# Designing a minibinder against a Roseibium transcriptional repressor

Charged side chains are already well served by water, so a binder that covers them must offer good partners in exchange. That was the problem at this site on the Roseibium transcriptional repressor of sporulation, septation and degradative enzyme. Acidic and basic residues lay close together across loops and strands, with a helical surface and an aromatic-bearing strand nearby. All structures and binding effects described here came from computer modelling, and none was measured.

The target sequence, possibly one domain of the protein, was: MPPNAELRDATSADLDALAALSIEVWLDTYALDGIPDNHARHVLRTYSPQAFAGVLQDPDKRLIVCRTDAGLLGYLQLDLEAKPVQPGSGTVEIETLYVRRHHQGMGVGCKLLEAACRLVRQAGQPKFFLTVYEGNEKAIGFYKAQGLIEEGRWTFDFEGGSAPNLIMTRDLSDAGLKTD

The starting 76-residue minibinder was: MITLEDIIKKIKEAGIKYEIEKDKVEFYHEKRKALIIVREYEDSNGNLRLVIKYRKPNSKYEYLSVQQLLKLIEEA

Predicted complex (target, then binder):
Amino acid sequence: MPPNAELRDATSADLDALAALSIEVWLDTYALDGIPDNHARHVLRTYSPQAFAGVLQDPDKRLIVCRTDAGLLGYLQLDLEAKPVQPGSGTVEIETLYVRRHHQGMGVGCKLLEAACRLVRQAGQPKFFLTVYEGNEKAIGFYKAQGLIEEGRWTFDFEGGSAPNLIMTRDLSDAGLKTD
Amino acid sequence: MITLEDIIKKIKEAGIKYEIEKDKVEFYHEKRKALIIVREYEDSNGNLRLVIKYRKPNSKYEYLSVQQLLKLIEEA
């Protein structure tokens, strides 16, 4: 972790940075051969300050930011009432765990994932799932190192395209036998 | 102020099939091929508010205004 980085609940002061960081990370993940028009329309429609204002007001969502004095490094968006992506996946989803490329490998993602696990346990839920682009080998490796397992496949649809994703899950039930 | 009960009444009047849980209603919009969830909650000032979510299959949720929701119900 960068020495002056902090994790906290997002506020309305974070909305622009959340939108900007999300566009940056999404394009870095999917737009590998340039930015076609459908990718551009997708990120501008999906990641806006208004969209994140909606997330802040949603009682089913949790939005945690990791920041320094210089700005936003990454964030976690958790849905505590998600629709299961397949039987047995549960109803808790990490919708987004984004860290800027320039700040990857510094423990930010690990701290955000630890926060997700804490929030899931505090909600009394036994497990969570996420979907991750199957070509994102670094993210998949990170999630496996954090105890998530592959349990299925899921297709992410966006304007004029789709991307094959893995469904990855973590079961916290055995860890929950020891209440901390 | 439009409440969750007002929304449910409009959904019923439109003949839309829906499911209700304690503080929310959800329905599928056939023309838009999208799931809509309307959740009622109490804000920090004690006021009842609505969160309205819209999702096409395998996509991310979008947040709608009440006016956008009412237009979608009329279109159904």

Each round made one or more swaps in the binder and compared the result with the parent, meaning the best design up to that point.

Round 1. K53R altered a lysine on the binder's fourth strand that formed salt bridges with target D58 and D60. Carrying this swap, the binder was predicted to attach more firmly, and it became the parent. The arginine kept target D58, exchanged D60 for D79 and packed against target K61 despite their like charges. Binder K24 also gained a salt bridge to target E81. Arginine's longer reach and broad guanidinium group probably suited the gap between D58 and D79.

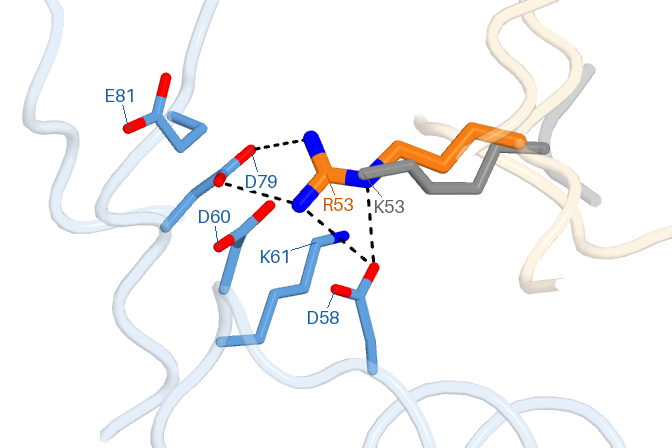
K53R with target D58, D60, K61, D79 and E81, showing the old side chain in gray, the new one in orange and target residues in blue. Dashes in these pictures mark polar contacts in a single prediction; only those that persist from model to model count as bonds in the text.

Round 2. I36V+R53K shortened a third-strand residue with no steady target contact and replaced the arginine bridging target D58 and D79. The verdict was a probable impairment of binding, and the parent stayed. V36 made no lasting contact either, while the lysine returned to target D58 and D60, and the link from binder K24 to target E81 disappeared. This reversal of the previous gains pointed to position 53, although the pair alone could not prove it.

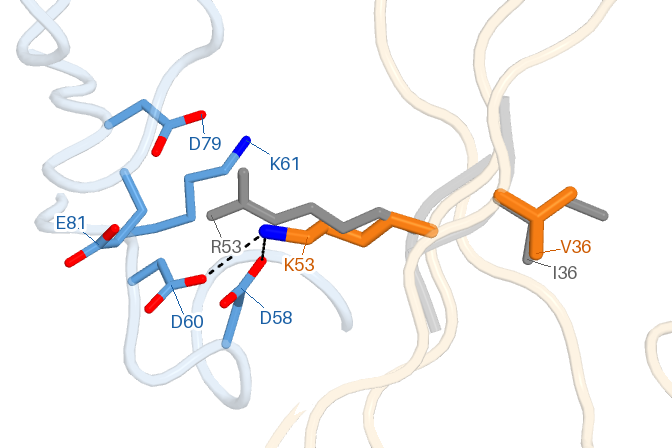
I36V+R53K, with target D58, D60, K61, D79 and E81.

Round 3. I20V+Y41F combined a first-strand position that had no persistent target contact with a third-strand tyrosine that rested on target P59 and hydrogen-bonded to the backbone of target Q57. This variant was predicted to bind more strongly than the parent, and both swaps were carried forward. F41 still lay against P59 but lacked the hydroxyl for Q57, and V20 formed no steady contact. Binder K60 also lost its hydrogen bond to the backbone of target E95. The hydroxyl appeared dispensable, but the contacts did not explain the gain, and neither swap could be credited separately.

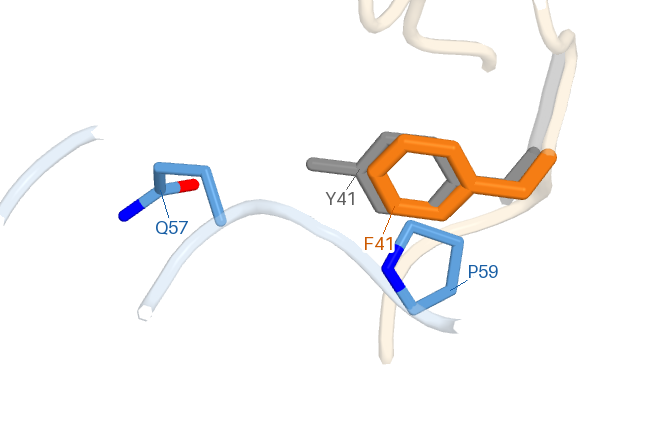
Y41F beside target Q57 and P59.

Round 4. R53D+Y63V changed the arginine paired with target D58 and D79 and a tyrosine on the binder's fifth strand. That tyrosine packed against target G54, V55 and D58 and hydrogen-bonded to target D58 and K61. With these swaps, predicted affinity fell sharply, and they were dropped. The model could not place the binder reliably, so new contacts were unknown. Aspartate would have faced acidic neighbours, and valine offered neither ring nor hydroxyl; either change could have been costly.

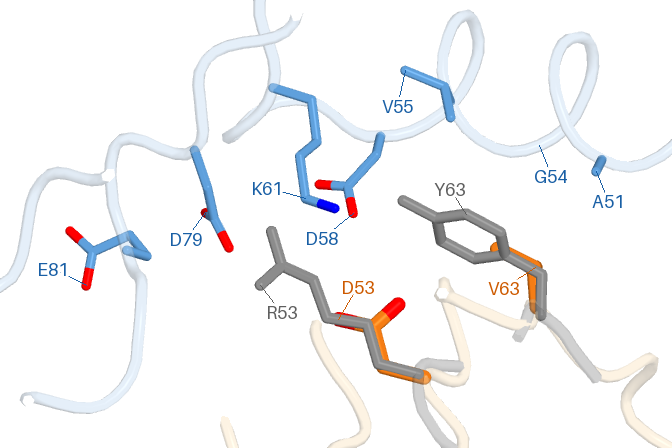
R53D+Y63V laid onto the parent's pose, with target G54, V55, D58, K61 and D79.

Round 5. R53N+Y63F revisited the same residues, both of which engaged target D58 and K61. With this pair in place, the binder plausibly bound far worse in the model, and the parent was kept. Again no trustworthy bound arrangement emerged. Avoiding a negative charge at 53 and keeping a ring at 63 were not enough. That suggested a need for the positive charge, the hydroxyl or both.

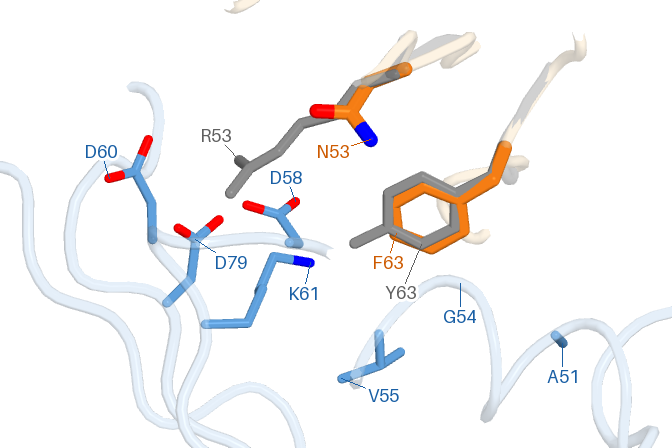
R53N+Y63F overlaid on the parent's pose, with target G54, V55, D58, K61 and D79.

Round 6. R39A trimmed a third-strand arginine that lay against target P59 and formed a salt bridge with target D60. With alanine included, the binder was expected to underperform the parent by a wide margin, and the swap was discarded. A39 held no steady contact, and binder K60 left target T46. Binder K24 picked up target D60, apparently without making good the loss. Arginine probably served here through both its hydrocarbon stem and its charged tip.

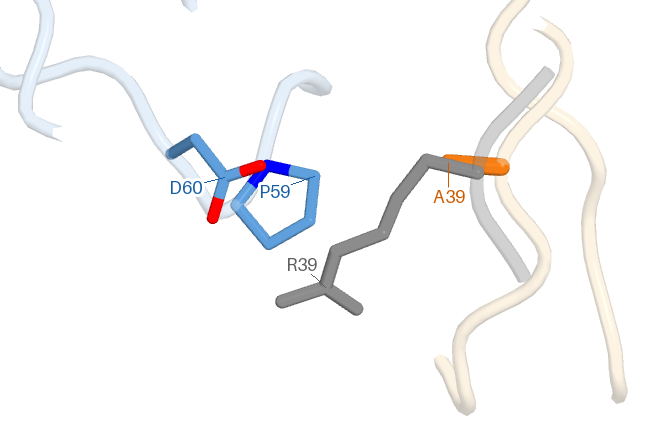
R39A near target P59 and D60.

Round 7. E26D shortened the second-strand glutamate that paired with target K83. Carrying aspartate, the binder was predicted to hold on less firmly, so glutamate stayed. The salt bridge survived, and hydrogen bonds appeared from binder N58 to target W154 and from binder K60 to the backbone of target E95. However, binder R53 stopped packing on target K61, and K60 stopped packing on target T46. Reaching K83 with a shorter side chain may have shifted the binder unfavourably.

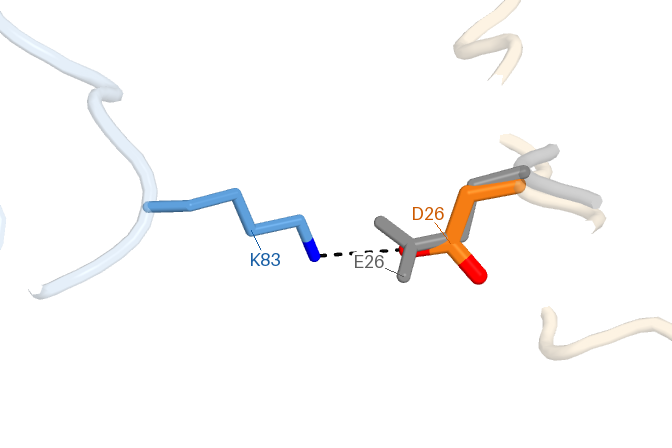
E26D opposite target K83.

Round 8. R53K, now on its own, replaced the arginine that spanned target D58 and D79 and leaned on target K61. The model indicated a probable impairment, and arginine was retained. Lysine once more paired with target D58 and D60. This isolated the swap from round 2 and supported the inference that a positive charge was only part of the requirement, with arginine's reach and shape supplying the rest.

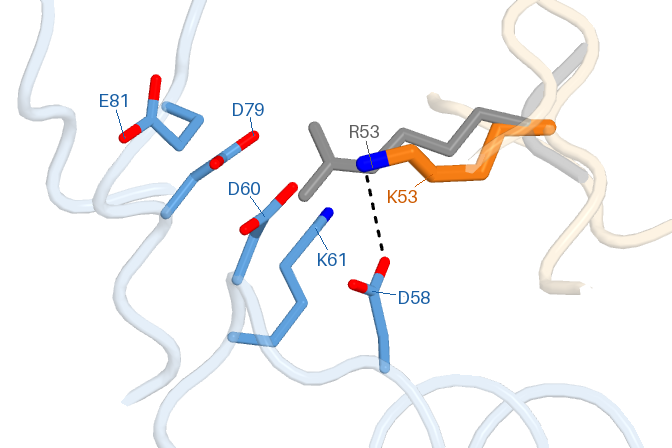
R53K among target D58, D60, K61, D79 and E81.

Round 9. R39Y+R55K changed the arginine at target P59 and D60 along with a fourth-strand arginine that only grazed target K83. The variant's predicted binding was far weaker than the parent's, and it was set aside. Its position on the target was too uncertain to assign contacts. Tyrosine, like alanine earlier, could not form the D60 salt bridge, which made R39Y the likelier cause, though R55K may have contributed.

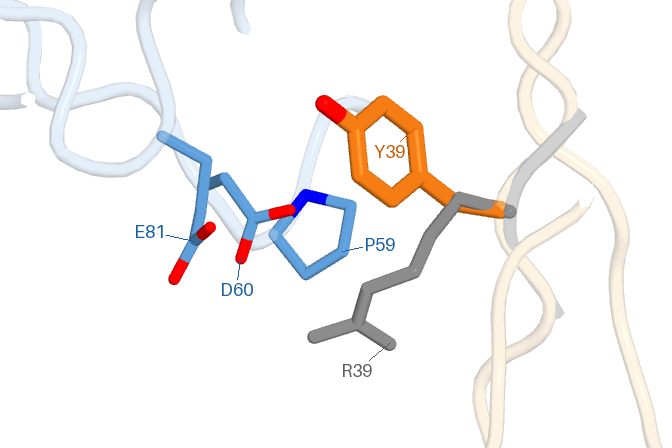
R39Y laid onto the parent's pose, with target P59, D60 and E81.

Round 10. V51L enlarged a fourth-strand valine that packed against target D58. With leucine, computed affinity dropped steeply, and valine stayed. L51 still touched D58, but packing was lost between binder R53 and target K61 and between binder K60 and target T46. Since binder R53 and Y63 also converged on D58, the extra bulk may have crowded a close fit. Valine's branched shape also generally suits a strand better.

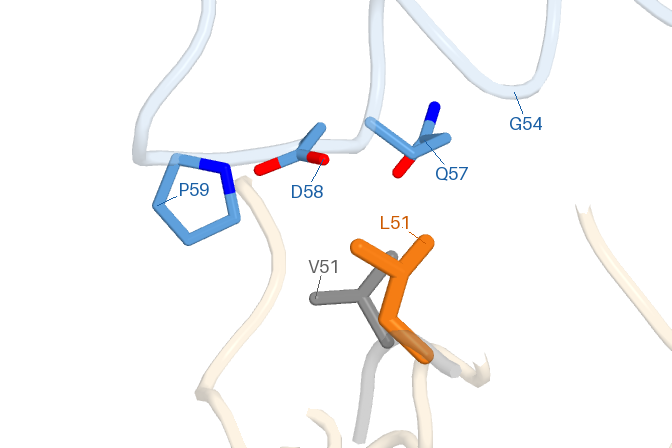
V51L with target G54, Q57, D58 and P59.

Round 11. E26L put a hydrocarbon side chain in place of the glutamate paired with target K83. With that swap, the modelled binder plausibly bound much worse, and the parent stood. Leucine found no steady partner, and binder R53 and K60 again lost their packing on target K61 and T46, respectively. Aspartate had lost the same packing at a smaller cost, which suggested that the salt bridge itself mattered.

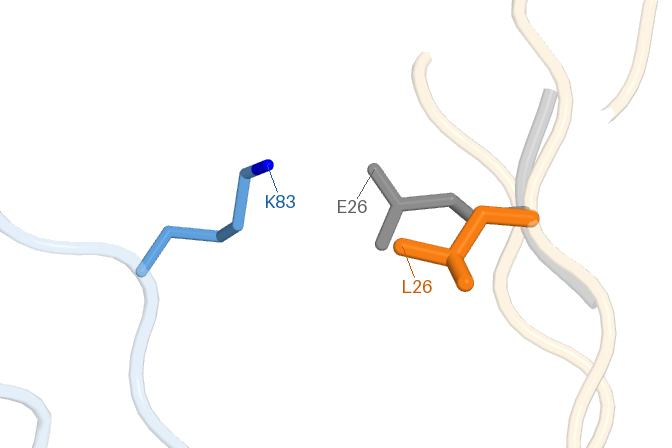
E26L opposite target K83.

Round 12. N58L changed a binder loop asparagine that rested against target D157. With leucine included, the binder was expected to fall short of the parent, so the swap was not kept. L58 packed on target W154 and D157 and made a backbone-to-backbone hydrogen bond with D157, while binder R53 lost its packing on target K61. The local gains did not explain the result. Asparagine may simply have suited the loop's shape or polar surroundings better.

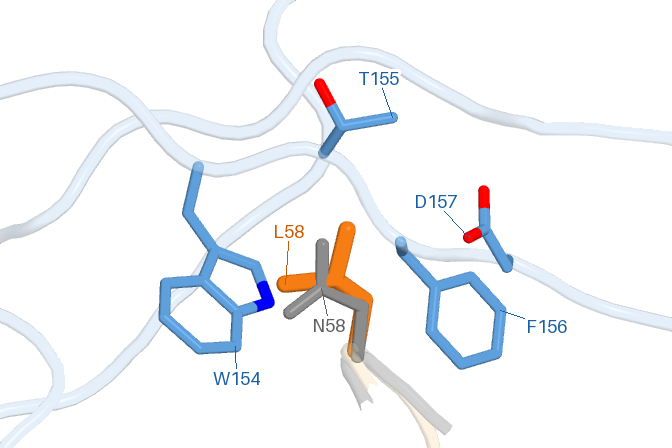
N58L beside target W154, T155, F156 and D157.

Round 13. P57G replaced a proline in the same binder loop that only brushed target D157. Carrying glycine, the binder was predicted to attach more firmly, and this design became the parent. G57 itself made just as little contact, but neighbouring binder N58 gained a backbone hydrogen bond to D157. Proline restricts the backbone and glycine frees it, so the loop probably settled more comfortably against the target strand.

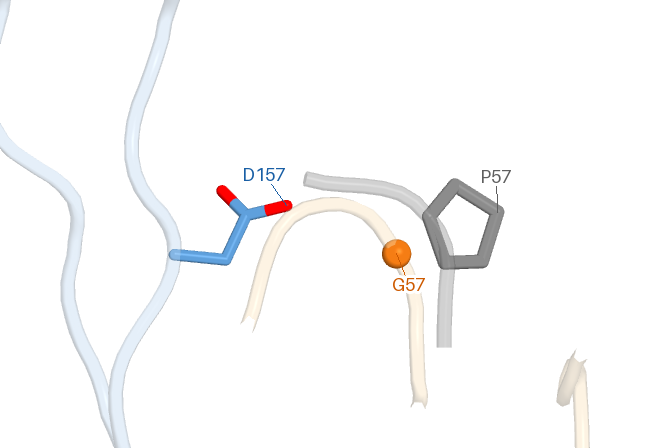
P57G near target D157.

Round 14. F41L+N58F altered the ring on target P59 and the loop asparagine, which now packed on target W154 and made hydrogen bonds involving the backbone at target T155 and D157. The prediction was a probable severe impairment, and neither swap was kept. L41 still touched P59 and F58 still touched W154, but the hydrogen bonds at position 58 vanished. Binder R49 gained one to the backbone of target Q57. A bulky residue may have disturbed the loop, though the lost ring at 41 could have shared the blame.

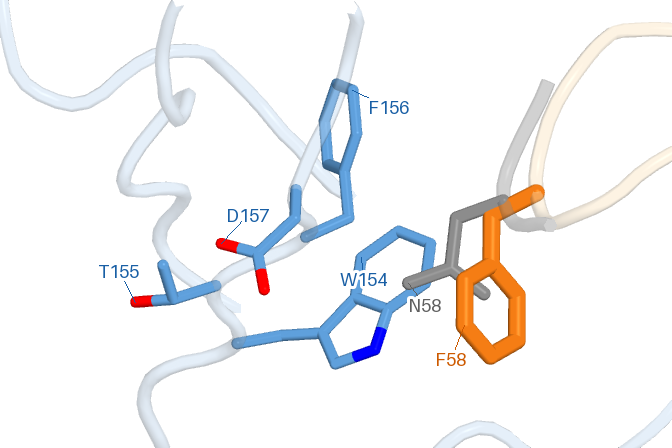
N58F with target W154, T155, F156 and D157.

Round 15. K60P replaced a binder loop lysine that packed against target T46 and F156. The variant was predicted to bind about as strongly as the parent, which remained in place. Proline kept both partners and also touched target H42. The position seemed to contribute through nonpolar packing, which either a lysine stem or a proline ring could supply.

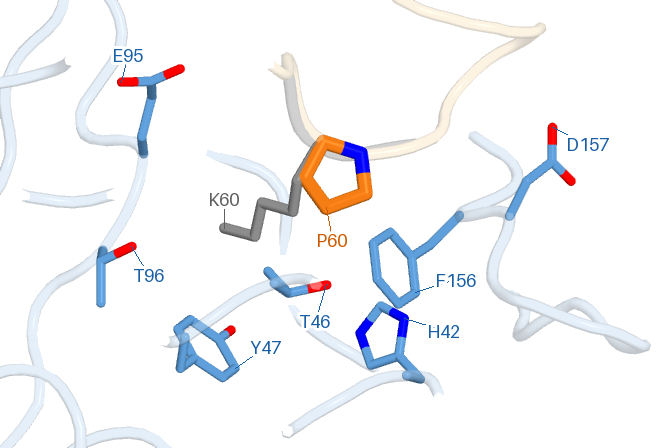
K60P with target H42, T46 and F156 among the surrounding residues.

Round 16. I36V+K60P paired the swap of that lysine on target T46 and F156 with shortening of the isoleucine that lacked steady contacts. Predicted affinity stayed roughly where it was, and the parent was unchanged. P60 again met target H42, T46 and F156, while V36 found no partner. Comparison with round 15 suggested that I36V was close to neutral.

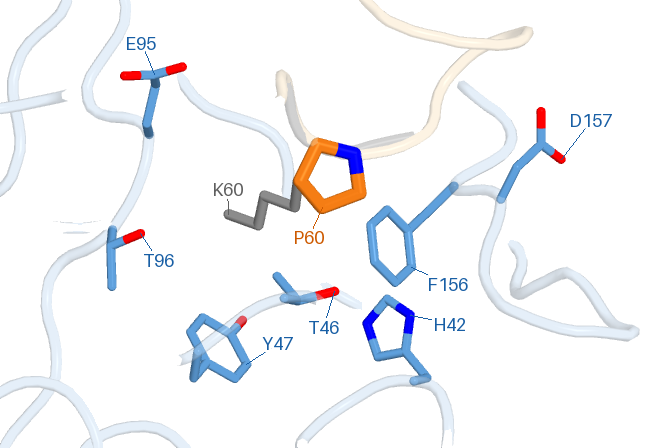
K60P from the paired variant, with target H42, T46 and F156.

Round 17. E26Q+Y61K changed the glutamate paired with target K83 and a binder loop tyrosine that lightly touched target K61, D79, K83 and E95. In the model this binder plausibly bound worse, and it was not adopted. Q26 only skimmed K83, while the new lysine formed salt bridges with target D79, E93 and E95. Binder R39 gained packing on target D60, R55 packed on target W154, and R53 hydrogen-bonded to the backbone of target E81. Meanwhile binder K24 lost target E81, and binder K60 lost target F156. The new salt bridges may not have repaid the lost ones, but the two swaps could not be judged separately.

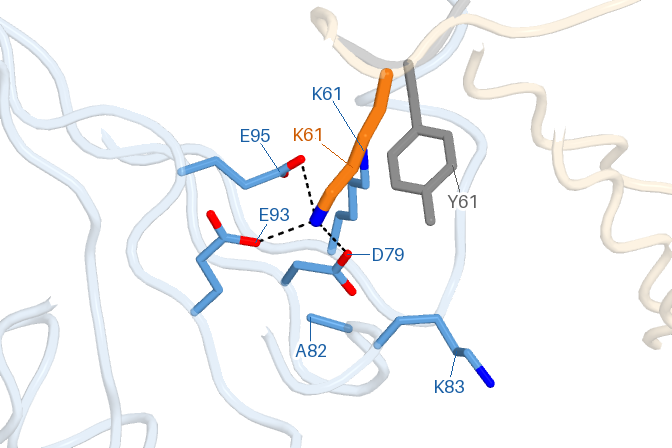
Y61K with target K61, D79, K83, E93 and E95.

The best design overall came from round 13 and carried I20V+Y41F+K53R+P57G. It was predicted to bind far better than the starting design, with a confidently modelled interface.

Its sequence was: MITLEDIIKKIKEAGIKYEVEKDKVEFYHEKRKALIIVREFEDSNGNLRLVIRYRKGNSKYEYLSVQQLLKLIEEA

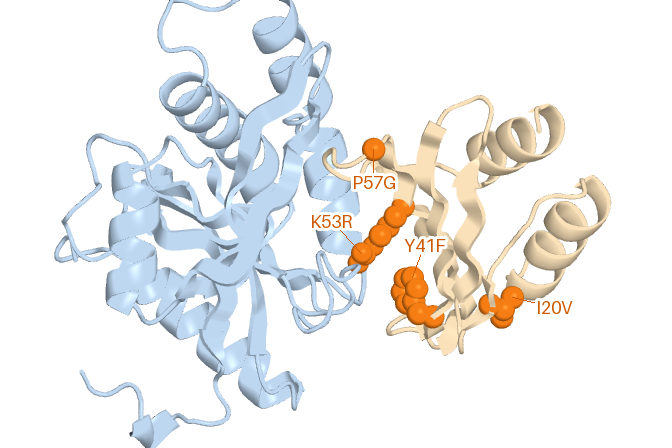
The final complex, with the target in pale blue, the binder in pale orange and side chains that differ from the start as orange spheres.

Against this target, the predictions favoured well-placed charges of the right length. Binder position 53 did best as arginine, spanning target D58 and D79, and position 39 as arginine, covering target P59 and pairing with D60. Position 26 favoured glutamate opposite target K83, where binder L35 and I37 supplied packing, and binder K24 paired with target E81. Around these charges, the preferred design had a compact valine at 51, phenylalanine at 41 on target P59, and tyrosine at 63 against the target helix and D58, although 41 and 63 were only changed alongside other positions.

In the binder loop, the predictions favoured a flexible glycine at 57 and a small, polar asparagine at 58 beside the target strand from W154 to D157, while 60 accepted lysine or proline. They argued against removing the charges at 26, 39 or 53, shortening those side chains, or adding hydrophobic bulk at 51 or 58. New contacts alone were a poor guide, since several variants gained them and were still predicted to bind less well.